# Mutating a minibinder against bacterial thioredoxin

The target was bacterial thioredoxin: MNEITDNTYKDELAVIQPVILDFWAPWCQPCHAIAPVVEAIAAKYQDRIKICKVNADDNPLLTVKYDVRGLPTLILIKNSRAIDRRVGLVSQTHIESMIDHHSPTAALDEVTHAI

Starting minibinder: GAFEEAKEAFRALARQPGGLEVARRFKREVKEALGKAKSLEESQRSAQRIADRIQDEIPEELKVPFTILRFAVKKLLAQGGAEEVLQAADEALN

Co-folded model of the target and the binder:
């Protein structure tokens, strides 16, 4: 999975597919717990989304830009705009619901979670 | 380590125009909350609520240094506990 920084994000986010930003830090225990779930989603959605990791310790501009206040935070970006997010240790089903709700392929179009 | 990172985060915020008052406010409110907390989980939740409130109230130019500080404090609280957070703040701001 791509790692992006305060210096590289403009180029990395200039893509056609939706992007998930995974904000994490080495000291964040729930971040390590969600990592296998994010890997499974990356494999399942390989051609439909781009998943990028942001180390919040090293990238405060991105952290402020997306108003990230807790870790882990997954932010869904489409057309260069943050359109949804999940904060904390959330299930694979909840992350997939977020992706599928905003998917142009109409995979699952049922659940809207409060922002 | 986490202690030195927290000290530097307090100092970096304090050096910004208007930042010293924000840093002292954060120290004061966290000290009060951590004195009342009865668990690490309660300490983390209280520090989070205080940080969220301050983040909403400060000017844009202080948001990056405050974000660095709030995550450094969260890290130190998880690894060293409340006493080390308060010690780092005392050493940085005195």
């Amino acid at each position: 999975m791509n790692e992006i920084t305060d210096n590289t994000y403009k180029d990395e986010l200039a893509v056609i597919q939706p992007v998930i930003l995974d904000f994490w830090a080495p000291w964040c225990q729930p971040c390590h717990a969600i990592a296998p779930v994010v890997e499974a989603i990356a494999a399942k959605y390989q051609d439909r989304i781009k998943i990028c990791k942001v180390n919040a310790d090293d990238n405060p501009l991105l952290t402020v830009k997306y108003d990230v206040r807790g870790l882990p935070t997954l932010i869904l970006i489409k057309n260069s705009r943050a359109i949804d997010r999940r904060v904390g240790l959330v299930s694979q089903t909840h992350i997939e619901s977020m992706i599928d709700h905003h998917s142009p392929t109409a995979a699952l179009d049922e659940v809207t979670h409060a922002i | 380590g986490a202690f030195e990172e927290a000290k530097e985060a307090f100092r970096a915020l304090a050096r910004q125009p208007g930042g010293l008052e924000v840093a002292r406010r954060f120290k004061r409110e966290v000290k009060e909350a951590l004195g009342k907390a009865k668990s690490l989980e309660e300490s983390q939740r209280s520090a989070q609520r205080i940080a969220d409130r301050i983040q909403d109230e400060i000017p844009e130019e202080l948001k990056v240094p405050f974000t660095i500080l709030r995550f450094a404090v969260k890290k130190l609280l998880a690894q060293g506990g409340a006493e080390e957070v308060l010690q780092a703040a005392d050493e940085a701001l005195n």

All structures and binding outcomes described here were computed, and none was measured in an experiment.

## 1. F10W

The first variant enlarged F10, a residue in binder helix 1 with no steady contact with the target. F10W yielded a binder predicted to grip the target more firmly than the starting design.

W10 made no steady contact either, so the interface did not explain the gain. An effect on the binder's own fold was one possibility. This variant became the template, meaning the best design so far and the base for the next mutation.

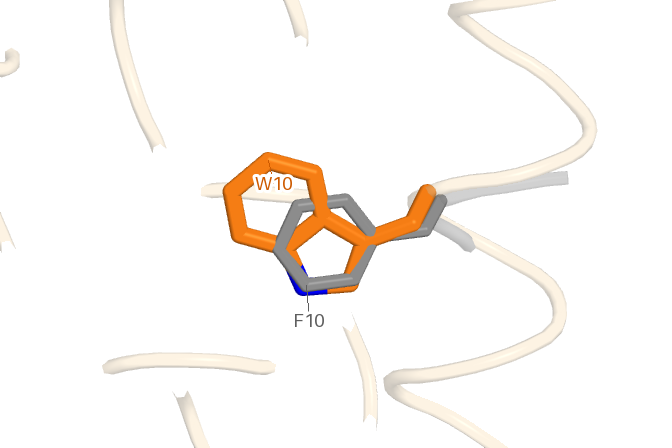
F10W, with the old side chain in gray and the new one in orange; target residues, blue in close-ups, are too distant to be drawn here. Here and below, any dashes link polar atoms that lie close in one sampled model; the text goes by what most predictions agree on, which may be fewer bonds.

## 2. F71L

F71, in binder helix 4, lay against target W27, A56, T63, V68, R69 and L71, and was changed to leucine. Predicted affinity showed a steep decline from the template.

The variant could not be placed reliably on the target. Leucine is hydrophobic too, but it was probably too small to reach across the surface that the phenyl ring covered. F71 was kept.

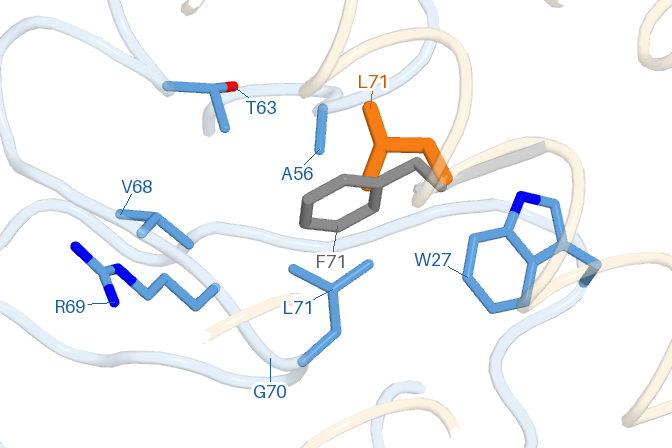
F71L overlaid on the template's pose, with target W27, A56, T63, V68, R69, G70 and L71.

## 3. K75Q

K75, one turn further along binder helix 4, rested on target W27. With K75Q applied, binding was expected to weaken sharply.

Q75 still lay against target W27, so the contacts alone did not account for the loss. Lysine's positive charge and longer aliphatic stretch may have suited the neighborhood of the indole ring better than a neutral amide did. The mutation was dropped.

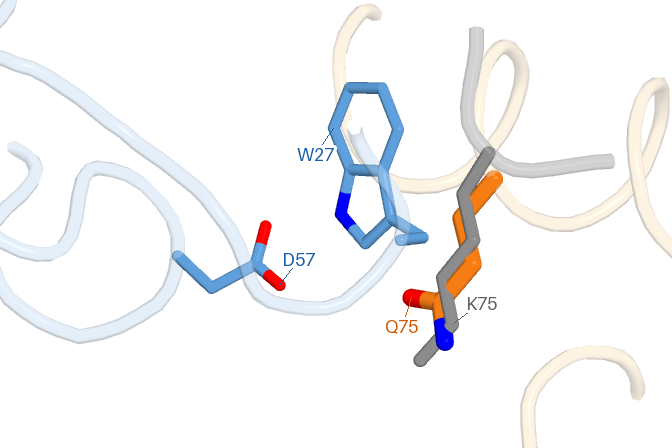
K75Q with target W27 and D57.

## 4. Q48E

Q48, in binder helix 3, formed a hydrogen bond to the backbone of target R69. The complex bearing Q48E was predicted to be about as tight as that of the template.

E48 only grazed target R69, and the hydrogen bond was gone. Either that bond contributed little, or attraction between glutamate and the nearby arginine made up for it. The template kept Q48.

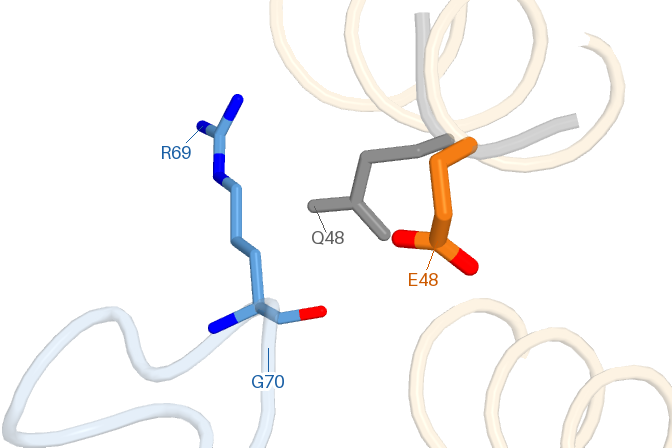
Q48E with target R69 and G70.

## 5. T67Y

T67, in binder helix 4, sat against target T63 and V64. For this binder, T67Y was predicted to hinder binding severely.

No dependable binding arrangement emerged. Tyrosine is much bulkier than threonine, and its ring probably had no room where the binder helix met the target helix. T67 stayed.

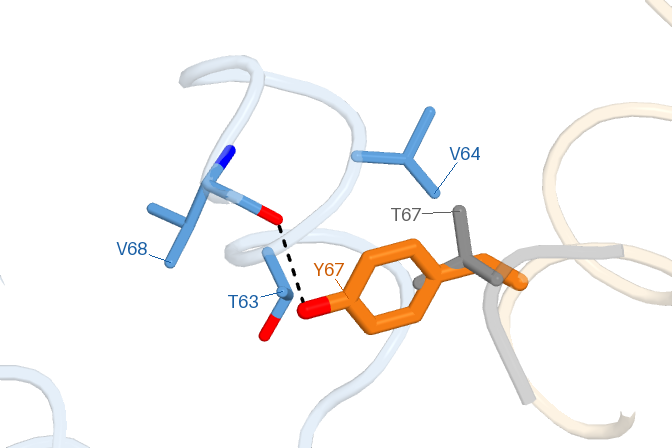
T67Y with target T63, V64 and V68.

## 6. F71Q

This variant put glutamine in place of binder F71, whose ring touched target W27, A56, T63, V68, R69 and L71. Set against the template, F71Q came out far worse in predicted binding.

Its position on the target was uncertain. A polar amide was probably a poor substitute on this largely nonpolar patch, and like leucine it lacked a broad aromatic face. The template was unchanged.

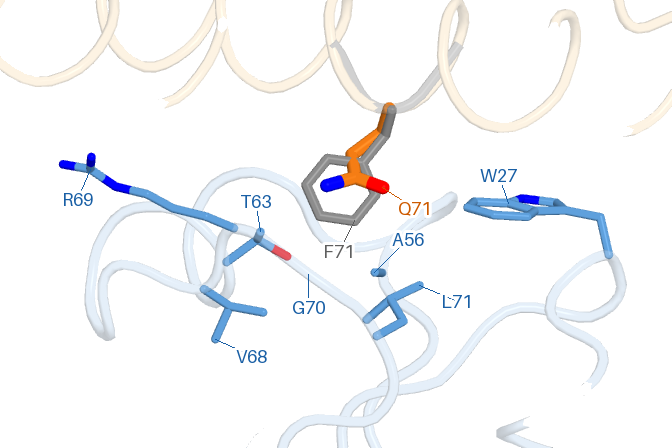
F71Q overlaid on the template's pose, with target W27, A56, T63, V68, R69, G70 and L71.

## 7. K63L

K63, in binder helix 4, made only glancing contact with target V64. K63L yielded a binder expected to hold the target more firmly than the template did.

L63 settled against target V64, while the binder's own V64 lost its contact with target P60. Pairing leucine with valine probably buried enough hydrophobic surface to outweigh that loss. K63L joined F10W in the template.

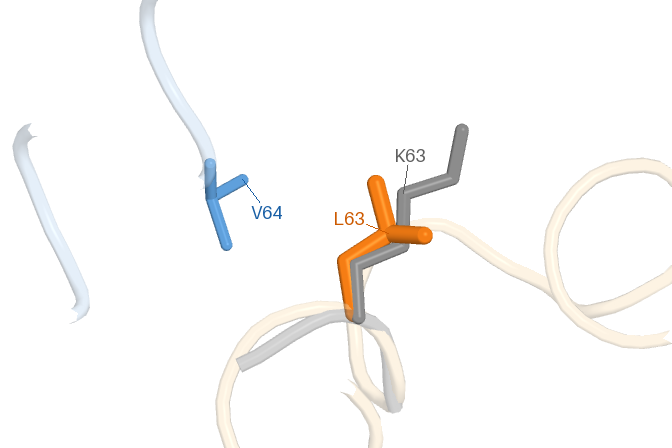
K63L with target V64.

## 8. Q55R

Q55, in binder helix 3, lay alongside target R69 and was replaced by arginine. Computed affinity fell far below that of the template.

R55 brought a positive charge close to target R69, and the backbone hydrogen bond between binder D52 and that arginine disappeared. Repulsion between the like charges probably disturbed the contacts around them. The mutation was not carried forward.

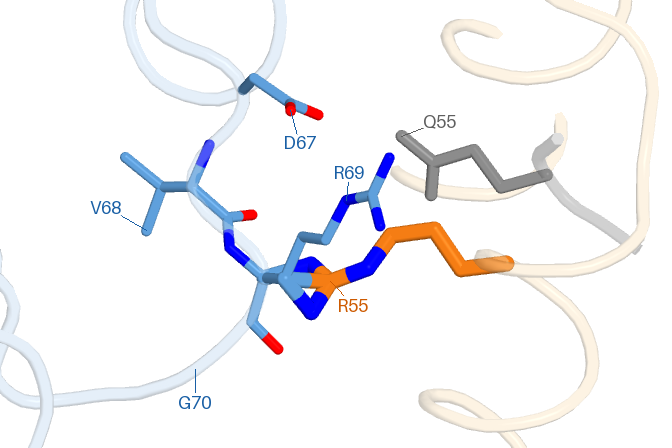
Q55R with target D67, V68, R69 and G70.

## 9. T67S

Binder T67, which touched target T63 and V64, was trimmed to serine. With T67S in place, the hold on the target was predicted to weaken greatly.

The variant had no well-defined bound position. Serine keeps the hydroxyl but lacks threonine's methyl group, which may have filled the space beside the target helix. Together with T67Y, this suggested a close fit that tolerated neither much more bulk nor less. T67 was retained.

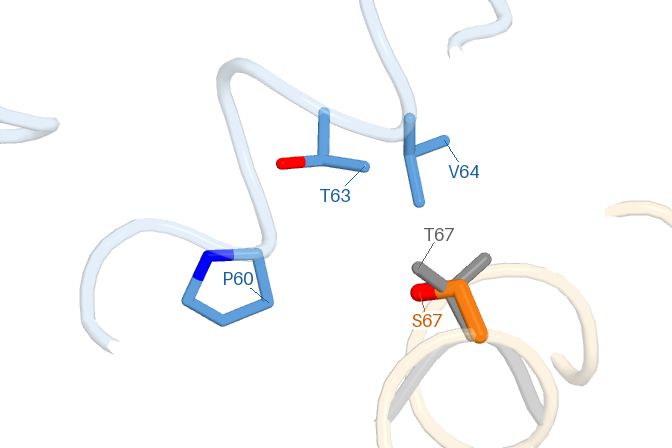
T67S overlaid on the template's pose, with target P60, T63 and V64.

## 10. F71M

Methionine replaced binder F71 in the patch formed by target W27, A56, T63, V68, R69 and L71. The modelled complex bearing F71M was much looser than with the template.

No trustworthy contacts could be assigned. Leucine, glutamine and now the flexible, nonpolar methionine had all fared poorly, which pointed to a need for the size and flat shape of the ring beyond hydrophobicity alone. F71 remained.

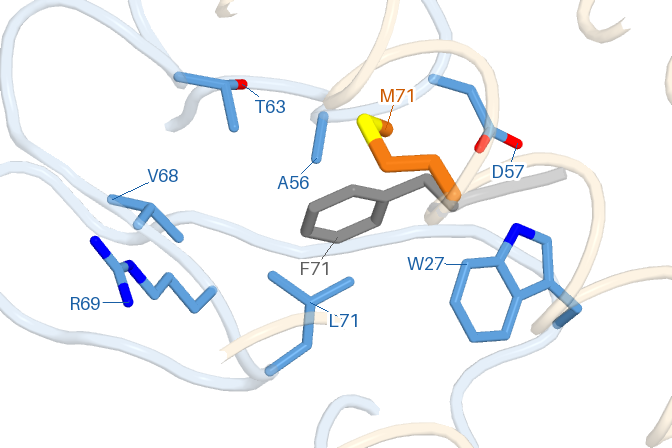
F71M overlaid on the template's pose, with target W27, A56, D57, T63, V68, R69 and L71.

## 11. D52S

D52, in binder helix 3, engaged target R69 through both a salt bridge and a backbone hydrogen bond. D52S was predicted to hinder binding greatly.

The prediction did not settle on a reliable complex. Serine is short and neutral and cannot form a salt bridge, so the likely cause was that target R69 lost an important countercharge. The template kept D52.

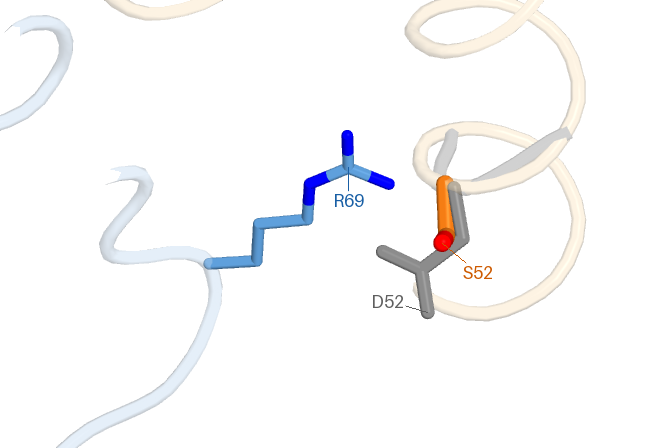
D52S overlaid on the template's pose, with target R69.

## 12. K75Q

K75Q was made again, now on the template containing K63L, where binder K75 still rested on target W27. Compared with this template, predicted binding was far worse.

This time the variant could not be positioned with confidence. A large loss on both backgrounds supported the inference that lysine's charge or length mattered beside the tryptophan. The mutation was again discarded.

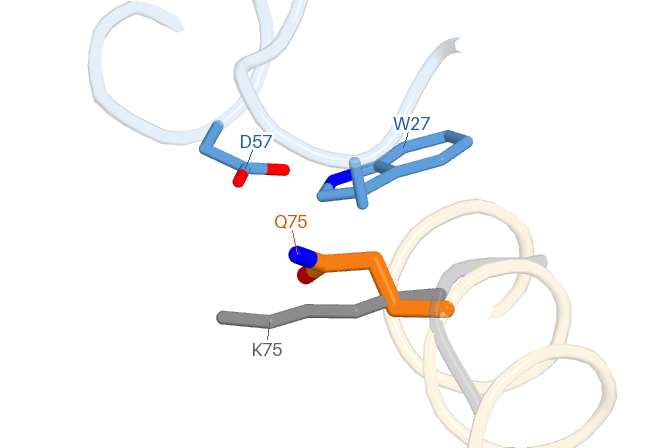
K75Q overlaid on the template's pose, with target W27 and D57.

## 13. A72R

A72, next to F71 in binder helix 4, had no lasting contact with the target. A72R yielded a binder predicted to grip the target more firmly than the template.

R72 reached target D57, forming a salt bridge with its side chain and a hydrogen bond to its backbone. Binder V64 also regained contact with target P60. Arginine's length and charge probably let it use an acidic site beyond the reach of alanine. A72R was carried forward with F10W and K63L.

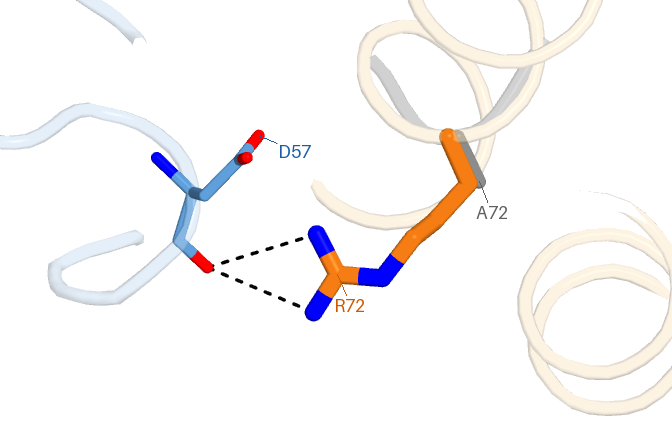
A72R with target D57.

## 14. L63N

Binder L63, which leaned on target V64, was changed to asparagine. Predicted affinity declined from that of the template.

N63 still touched target V64, while binder V64 shifted its contact from target P60 to target V64. Since leucine had outperformed both lysine and asparagine, the position appeared to favor a nonpolar partner for the target's valine. L63 was kept.

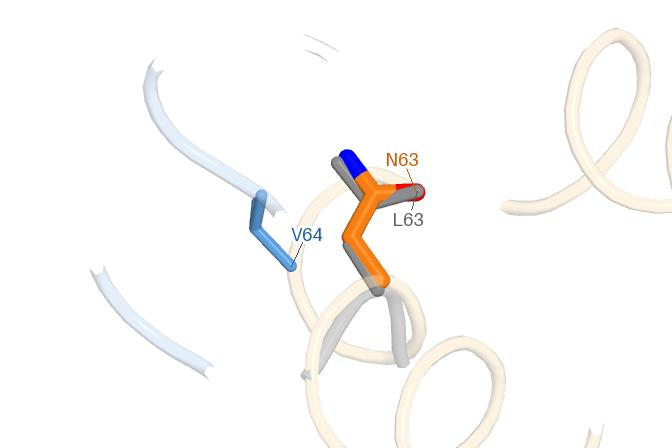
L63N with target V64.

## 15. R72N

Binder R72 held target D57 by a salt bridge and a hydrogen bond to its backbone. When R72N was applied, binding was expected to weaken.

N72 made no steady contact with the target, and binder V64 again traded target P60 for target V64. Like the original alanine, asparagine was uncharged and probably too short to engage target D57. R72 stayed.

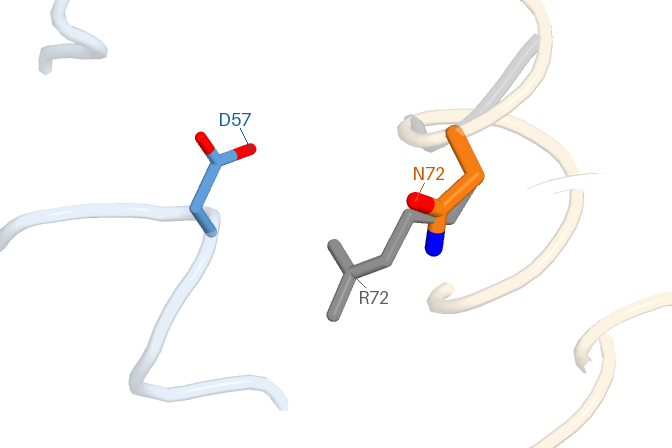
R72N with target D57.

## 16. R72Y

Tyrosine next replaced binder R72, the partner of target D57. The complex bearing R72Y was predicted to be far looser than with the template.

No reliable bound structure was obtained. Tyrosine could not replace the salt bridge, and its rigid ring may also have crowded the target surface, which would explain a larger loss than with asparagine. The mutation was not adopted.

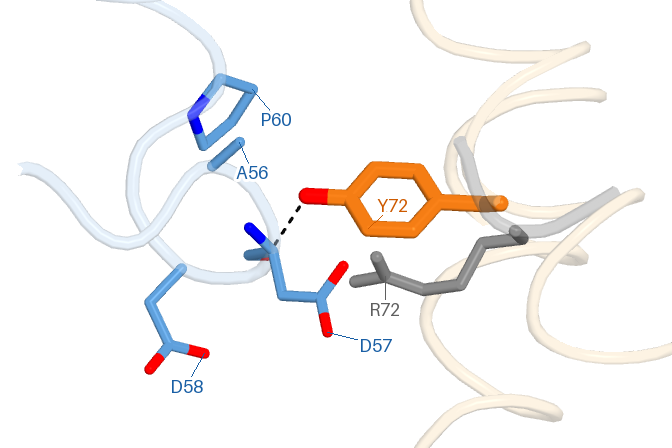
R72Y with target A56, D57, D58 and P60.

## 17. R70E

R70, in binder helix 4, lay against target R69 despite their like charges, and R70E reversed the charge on the binder's side. Relative to the template, computed binding was far worse.

E70 scarcely reached target R69 and formed no salt bridge with it. Binder D52 now leaned on that arginine but lost its backbone hydrogen bond to it, binder F71 lost touch with it, and binder R72 lost its salt bridge to target D57. Binder V64 gained contact with target V64.

Arginines can stack despite their charge, so binder R70 may have helped hold target R69 in a position that suited its other partners. R70 was retained.

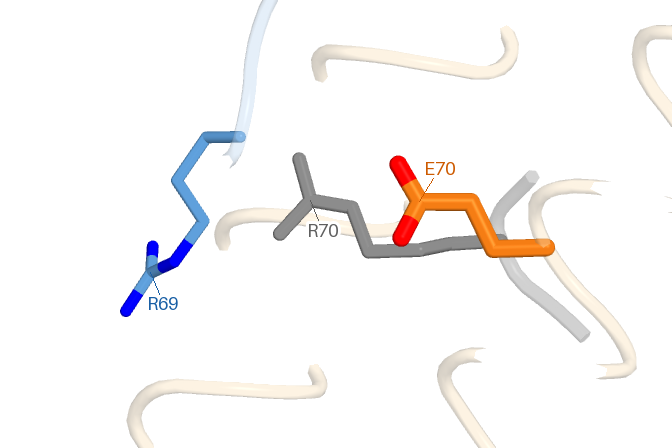
R70E with target R69.

## The final design and what the target favored

The best design carried F10W, K63L and A72R. It was predicted to bind far better than the starting design, and its interface was modelled with confidence.

Final sequence: GAFEEAKEAWRALARQPGGLEVARRFKREVKEALGKAKSLEESQRSAQRIADRIQDEIPEELLVPFTILRFRVKKLLAQGGAEEVLQAADEALN

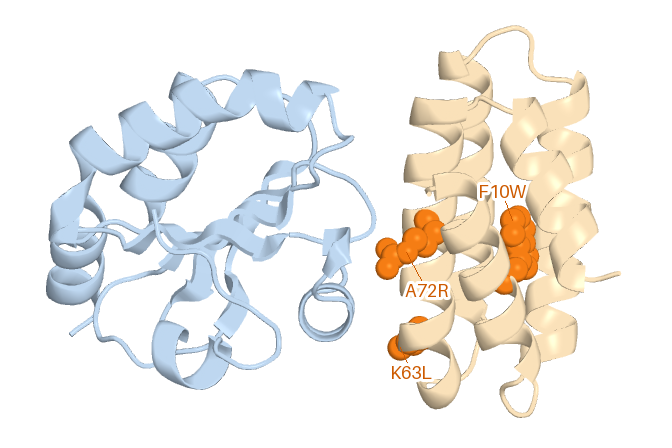
The final complex, with the target in pale blue, the binder in pale orange and the side chains that differ from the start as orange spheres.

The predictions favored an interface carried by binder helices 3 and 4. On helix 4, they favored phenylalanine at 71 against the patch that included target W27 and L71, a snug threonine at 67, and a hydrophobic leucine at 63 facing target V64. Long, positive side chains were preferred at 72, where arginine reached target D57, and at 75, where lysine lay on target W27. Away from the interface, tryptophan was favored at binder position 10 for reasons the contacts did not show.

Around target R69, the predictions favored an acidic D52, a neutral Q55 and a closely packed R70 on the binder, while position 48 accepted glutamine or glutamate. Binder D56, V64, I68 and K74 also touched the target but were never varied.

The predictions argued against removing the ring at binder position 71, enlarging or trimming 67, putting a polar residue at 63, neutralizing 52, 72 or 75, and adding positive charge at 55. They also disfavored reversing the charge at 70, where an apparent electrostatic conflict seemed to be a useful packing contact.